The target is the small ribosomal subunit protein uS17 from Pseudomonadota.

Target sequence: MPKRILQGRVTSDKNEQTITVLVERRFKHPVLHKIVRSSKKYRAHDALNQFKVGDSVRIIESAPMSKTKRWTVLTDDAVTQAAEA

Starting binder sequence: SEIRRIRRLLRRRIRRLIRIARRSRGEEKRLLAGLALLLMLELNKLENKYEIDDGEADQMMEDFMEEYEREQQQ

Folding the sequences together gives this model.
């Protein structure tokens, strides 16, 4: 199964190596035929403490062995290496 | 805790609604999908308040809505 990638904005960076990322999704309401926006916060591992509140970030689904943190920040090095492959 | 219990009940209810909606058609499918979406929005407000990041319901709803939209274009 491919790992999911989400994009959002950092809303908290107060814990070491952990950020909170707000991800917005848009749904077309099947009855009202309107766009409904849903926001969900995710905790992600930021091993290098690179990201601060307000930063735009992508997060990737990590191994599902822990229910408290299932996401890791996606860095430019990982994206560059994936594009070269 | 009581918040965790309420969250689990809402998630199960959303999951059940999506399951039923998948095997439903027409107006019934639309109404069930709309209700599931409404409950997911309320669950997200609760989970955001308490920083619970279990995205299972969000993923199920996103997968279902993508499937639903694809069916509407066929």
């Amino acid at each position: 199964m491919p790992k999911r990638i989400l994009q959002g904005r950092v809303t908290s960076d107060k814990n070491e190596q952990t950020i909170t990322v707000l991800v917005e999704r848009r749904f077309k309401h099947p009855v009202l035929h309107k766009i409904v926006r849903s926001s969900k916060k995710y905790r992600a591992h930021d091993a290098l403490n690179q990201f601060k509140v307000g930063d735009s970030v992508r997060i990737i689904e990590s191994a599902p062995m822990s229910k408290t943190k299932r996401w890791t920040v996606l860095t430019d090095d990982a994206v560059t290496q994936a594009a070269e492959a | 805790s009581e918040i965790r219990r309420i969250r689990r009940l809402l998630r199960r209810r959303i999951r059940r609604l999506i399951r039923i909606a998948r095997r439903s058609r027409g107006e019934e499918k639309r109404l069930l999908a709309g209700l599931a979406l409404l409950l997911m929005l309320e669950l997200n407000k609760l989970e955001n308040k308490y920083e619970i990041d279990d995205g299972e319901a969000d993923q199920m709803m996103e997968d279902f809505m993508e499937e639903y939209e694809r069916e509407q274009q066929q």

All structures and binding effects described here are computed predictions, not experimental measurements.

The first mutant, D53E with D58P, leaves predicted affinity about level with the starting design, which remains the reference. In the binder's loop, Asp53 lies against target Tyr42 and Arg43, holding the arginine by a salt bridge and a hydrogen bond to its backbone; the longer Glu53 only grazes the target. In helix 3, Pro58 still rests on target Arg25 and Lys40 but lacks the aspartate's salt bridge to Arg25. Helix 2 loses some packing, while its Asn44 gains a hydrogen bond to the backbone of target Ser39, which may partly compensate.

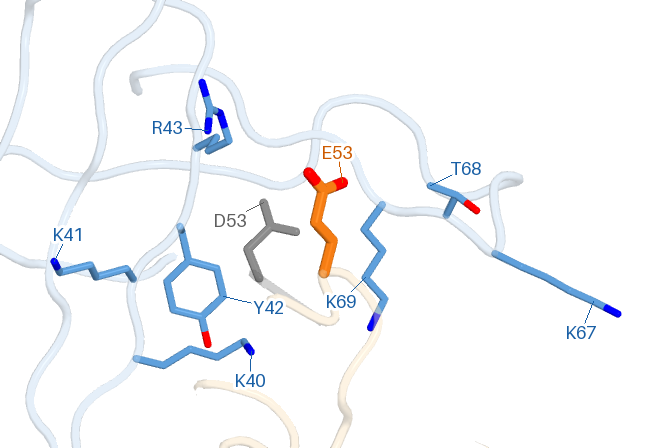
D53E near target Lys40, Tyr42, Arg43 and Lys69, with the old side chain in gray, the new one in orange and target residues in blue. The close-ups each come from a single predicted structure, whose polar contacts are dashed; the description keeps to bonds found in a majority of the models.

L31G and L41Y, both in helix 2, are together predicted to diminish binding. Binder position 31 hardly reaches target Val31 as either leucine or glycine. Leu41 sits against Ser38 on a target strand, whereas Tyr41 merely brushes target Arg37. A new salt bridge from binder Glu51 to target Arg43 does not make up the difference. The cost could come from the lost packing, from glycine's tendency to loosen a helix, or from both.

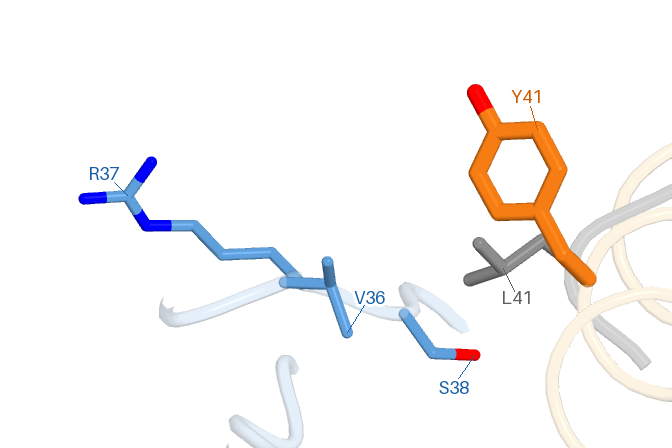
L41Y beside target Val36, Arg37 and Ser38.

With L31F and D58Y, predicted affinity falls. Binder Leu31 is peripheral, but Asp58 lies against target Arg25 and Lys40 and pairs its charge with Arg25. A bulky, neutral tyrosine plausibly suits this basic patch less well. The mutant cannot be placed reliably on the target, so its contacts are unknown and the phenylalanine may share the blame.

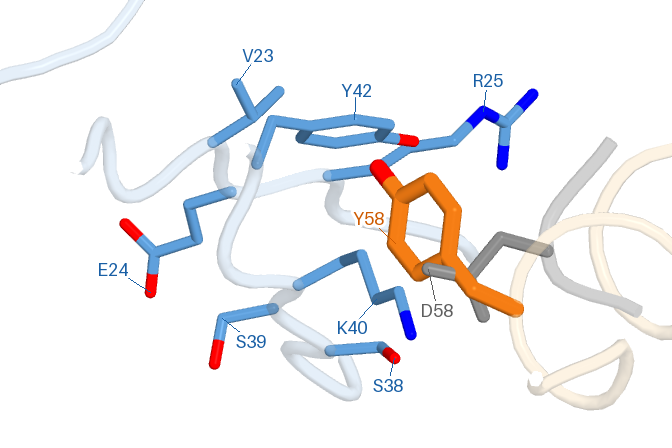
D58Y among target Val23, Arg25, Lys40 and Tyr42.

The mutant carrying D53A and M65Y is inferior by the score. Ala53 gives up the aspartate's polar bonds to target Arg43 and touches target Lys41 instead. In helix 3, Met65 covers target Phe27, while Tyr65 meets target Arg25 and hydrogen-bonds to Ser38. The whole binder shifts: its Leu41 replaces Met40 on target Phe27, and its Leu37 exchanges target His29 for Pro30. The new contacts apparently do not repay those they displace.

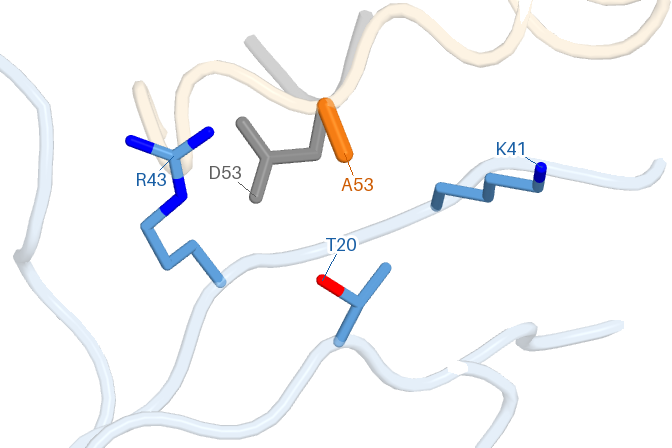
D53A with target Thr20, Lys41 and Arg43, the old binder superimposed on the new pose.

For N44W with E47W, the predicted effect is strongly negative. In the reference, these helix 2 residues face a polar target strand, Asn44 hydrogen-bonding to Ser38 and Glu47 forming a salt bridge with Lys40. No dependable binding mode emerges for the mutant. Two large indole rings a helical turn apart probably crowd the strand while removing its polar partners.

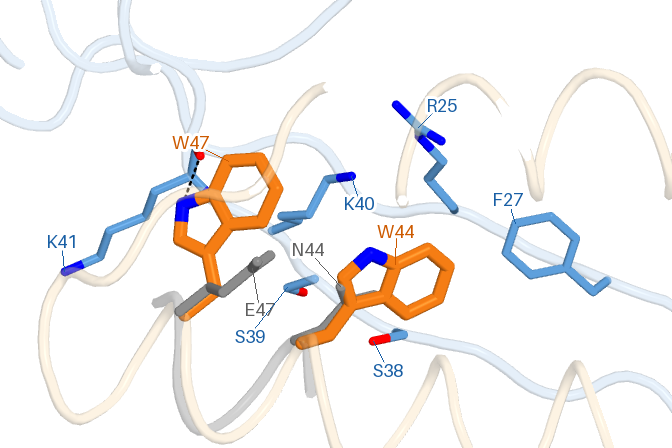
N44W and E47W with target Phe27, Ser38, Ser39 and Lys40.

Predicted affinity falls sharply with L37K and D54H. Leu37, in helix 2, nestles against target Phe27, His29 and Val36, and the loop residue Asp54 forms a salt bridge with target Arg70. The mutant's placement is too uncertain to show contacts, but lysine would bring a charge into a largely nonpolar patch, and histidine would give up the ion pair.

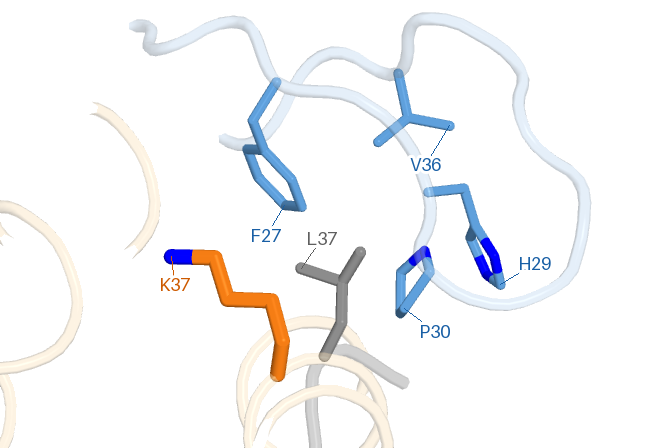
L37K near target Phe27, His29, Pro30 and Val36.

L37W combined with E51R is far inferior by the score, and the modelled complex is unreliable. Tryptophan is hydrophobic but may be too large for the space that Leu37 fills beside target Phe27, His29 and Val36. Binder Glu51 bonds to target Arg43 through its own backbone, which arginine could also do, although it would put like charges close together. Either change could account for the loss.

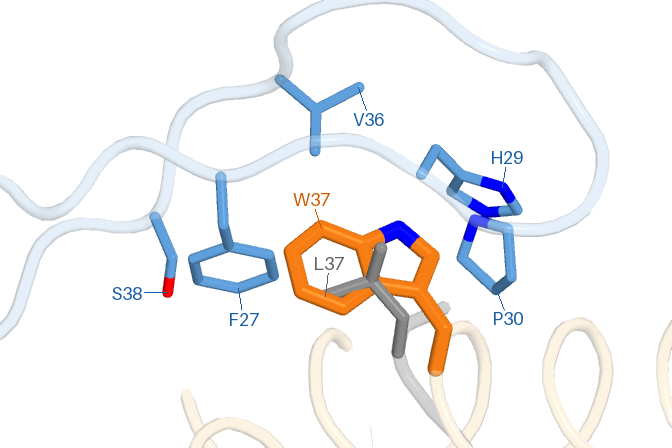
L37W with target Phe27, His29, Val36 and Ser38.

The predicted effect of M40V with N48E is negative. In helix 2, Met40 leans on target Phe27, and Asn48 hydrogen-bonds to the backbone of target Ser39 and Lys41. Without a trustworthy structure for the mutant, the explanation rests on chemistry. An amide can both donate and accept hydrogen bonds along a strand, whereas glutamate is longer and only accepts. Valine also has less reach than methionine and is less at home in a helix.

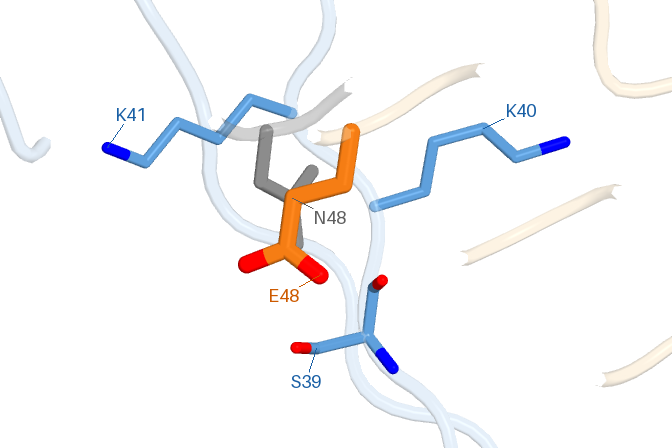
N48E alongside target Ser39, Lys40 and Lys41.

R30H and N48D are predicted to diminish binding greatly. Binder Arg30, in helix 2, contacts Pro30 in a target loop; whether histidine does so is unclear, because the mutant finds no convincing pose. Aspartate keeps the shape of Asn48 but loses its hydrogen-bond donor. Both acids at position 48 thus accompany losses, suggesting that the backbone of target Ser39 and Lys41 prefers an amide, though neither mutation is tested alone.

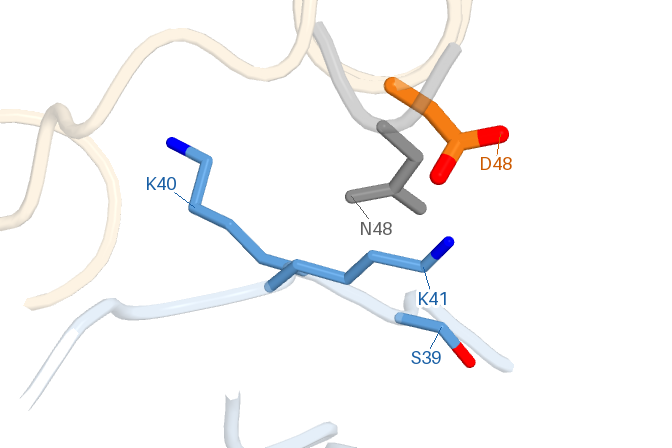
N48D alongside target Ser39, Lys40 and Lys41.

R30N with E69D has an essentially neutral predicted effect. Binder Asn30 touches target Pro30 as the arginine does, so this contact seems to need neither length nor positive charge. In helix 3, Glu69 only skims target Lys28 and Asp69 has no consistent partner, so there is probably little to lose there.

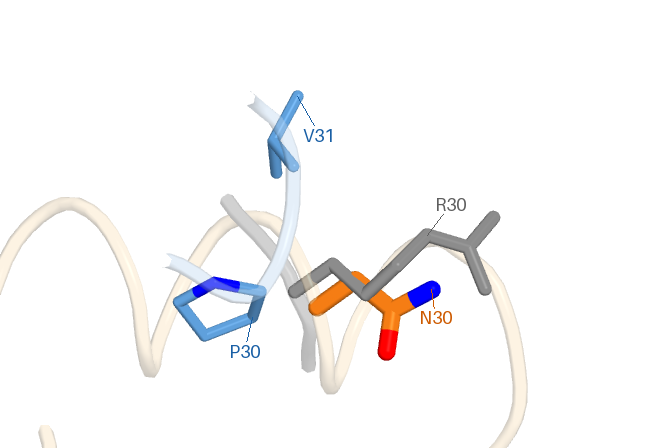
R30N next to target Pro30 and Val31.

The pair M40I and Y68Q makes predicted affinity fall steeply. Both positions face the target's nonpolar patch, with Met40 on Phe27 and Tyr68, in helix 3, on Pro30. The mutant gives no credible complex. Glutamine removes an aromatic face well suited to a proline ring, and the branched isoleucine may fit less easily than a flexible methionine, but their shares cannot be separated.

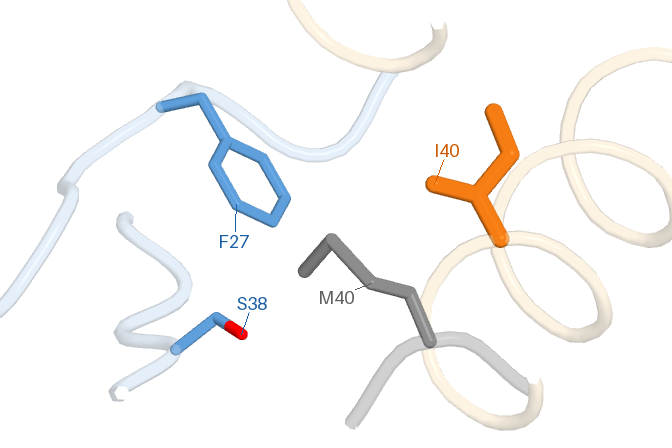
M40I near target Phe27 and Ser38.

R30M with M40N is about equal to the reference by the score. Met30 extends the binder's contact from target Pro30 to Val31, while Asn40 leaves target Phe27 and scarcely reaches Ser38. A gain may be cancelling a loss, or neither contact may matter much. Since Met40 can be spared here, the earlier losses with valine and isoleucine may owe more to their branching or to their partner mutations.

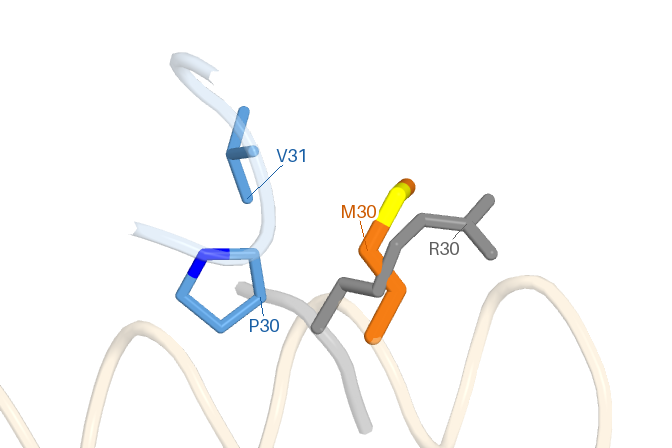
R30M next to target Pro30 and Val31.

N44E and Q59E together have a negative predicted effect. Binder Asn44 hydrogen-bonds to target Ser38 and lies against Lys40, while Gln59, in helix 3, hydrogen-bonds to Arg4 in a target loop. Acids might seem natural beside these basic residues, yet the mutant has no well-defined position on the target. Local hydrogen-bond geometry may matter more here than added negative charge.

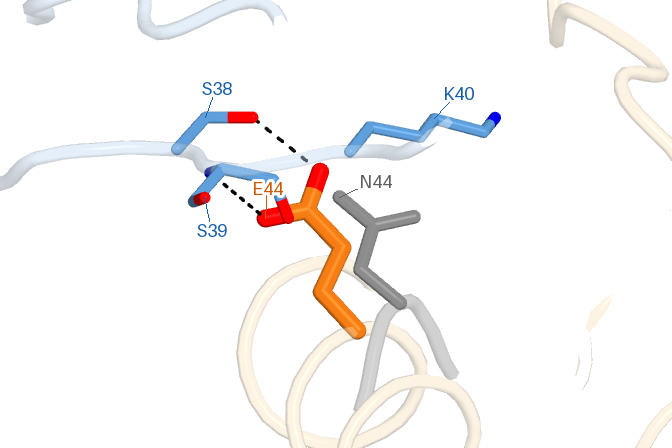
N44E with target Ser38, Ser39 and Lys40.

Predicted affinity hardly moves with D53W and Q59W, so the starting design is still the reference. Trp53 trades the polar bonds to target Arg43 for packing against Thr20, Lys41 and Arg43. Trp59 loses the hydrogen bond to target Arg4 but spreads over Arg4, Leu6, Tyr42 and Trp71. Elsewhere, binder Gly34 gains a backbone hydrogen bond to target His29, while binder Ile52 and Asp54 lose their bonds to target Lys40 and Arg70. Added packing may roughly balance the weaker polar network.

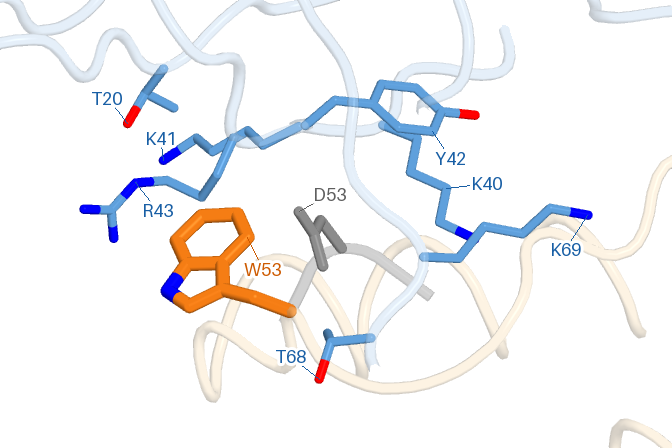
D53W among target Thr20, Lys41, Tyr42 and Arg43.

Q59M with D63E is predicted to boost binding, and this mutant becomes the reference. Met59 gives up the glutamine's hydrogen bond but stays against target Arg4 and also reaches Trp71, whose ring suits a flexible, sulfur-containing side chain. One turn along helix 3, Glu63 loses the salt bridge that Asp63 makes with target Arg4. Binder Asp58 gains a hydrogen bond to target Tyr42, and binder Asp54 parts from target Arg70. The contacts point to methionine as the likelier source of the gain, without isolating it.

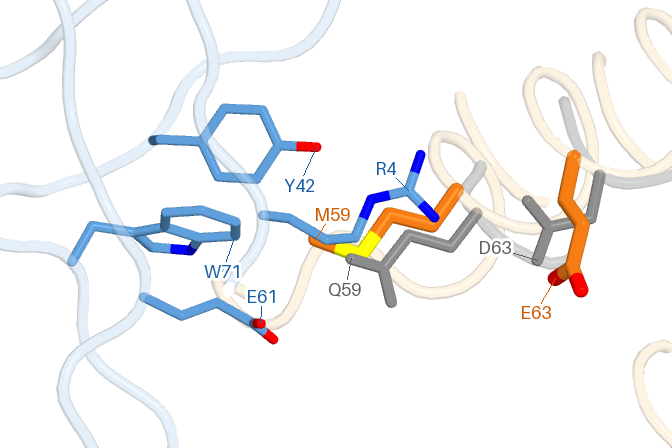
Q59M and D63E with target Arg4, Tyr42, Glu61 and Trp71.

Adding L31I and E63D gives a mutant that is superior by the score, and both mutations carry forward. The return to Asp63 restores the salt bridge with target Arg4, now alongside binder Met59, suggesting that the shorter acid places its charge better. Leu31 rests on target Val31 in the outgoing reference, whereas Ile31 makes only glancing contact, so the contacts do not explain any benefit from isoleucine.

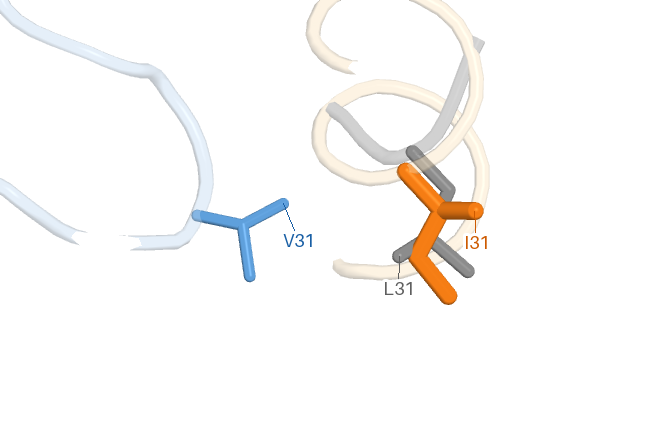
L31I beside target Val31.

With R30A and I52F, predicted affinity rises, making this the new reference. Binder Arg30 has only a marginal hold on target Pro30 and Val31 in the preceding design, while the small, helix-favoring Ala30 sits against Pro30. Binder Leu37 also regains its contact with target Phe27, perhaps because helix 2 settles closer. In the loop, Phe52 keeps the backbone hydrogen bond that Ile52 makes to target Lys40; any contribution from its ring is not evident in the contacts.

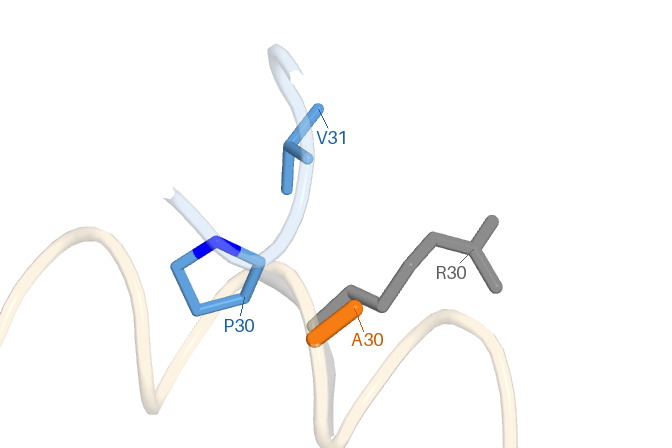
R30A next to target Pro30 and Val31.

A33M with E51Q leaves predicted binding about the same, and neither mutation is kept. Position 33 in helix 2 meets target Pro30 as either alanine or methionine. Gln51 retains the backbone hydrogen bond to target Arg43 but loses the salt bridge that Glu51 makes in this reference, and binder Leu37 slips off target Phe27. The charge at position 51 appears dispensable, unless the methionine masks its loss.

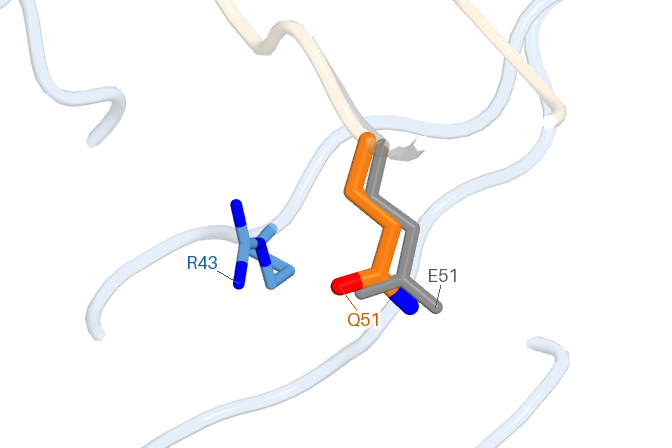
E51Q beside target Arg43.

The best design overall carries R30A, L31I, I52F and Q59M, with Asp63 back as it began. It is far superior to the starting design by the score, and its interface is predicted with confidence.

Final binder sequence: SEIRRIRRLLRRRIRRLIRIARRSRGEEKAILAGLALLLMLELNKLENKYEFDDGEADMMMEDFMEEYEREQQQ

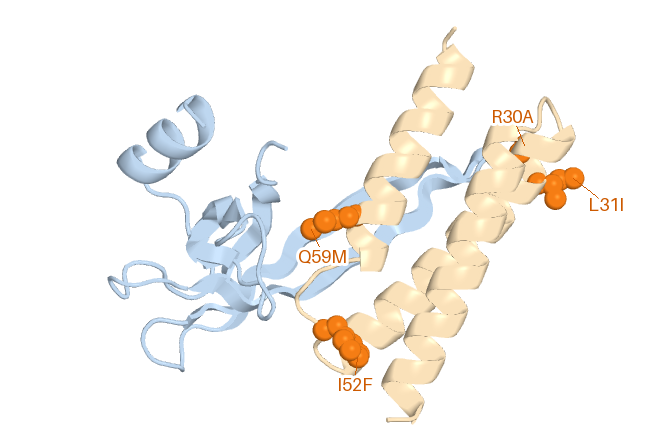
The whole final complex, with the target in pale blue, the binder in pale orange and side chains that differ from the start as orange spheres.

The predictions favor a binder that covers target Phe27, His29 and Pro30 with mostly nonpolar side chains: Leu37, Met61, Met65 and Tyr68, with alanine sufficient at the more tolerant positions 30 and 33. Binder Leu41 extends this surface to target Val36. Along the target strand from Ser38 to Arg43, they favor neutral amides at binder positions 44 and 48, followed by backbone hydrogen bonds from loop positions 51 and 52.

Acids are favored where they meet a particular target arginine: Asp53 at Arg43, Asp58 and Glu62 at Arg25, and Asp63 at Arg4. Between target Arg4 and Trp71, the preferred binder residue is Met59.

The changes to avoid are charge or great bulk at binder position 37, acids at 44 or 48, tryptophans at 44 and 47, tyrosine at 41, 58 or 65, and loss of the ring at 68. Every mutant changes two positions, so each of these preferences is an inference from paired mutations.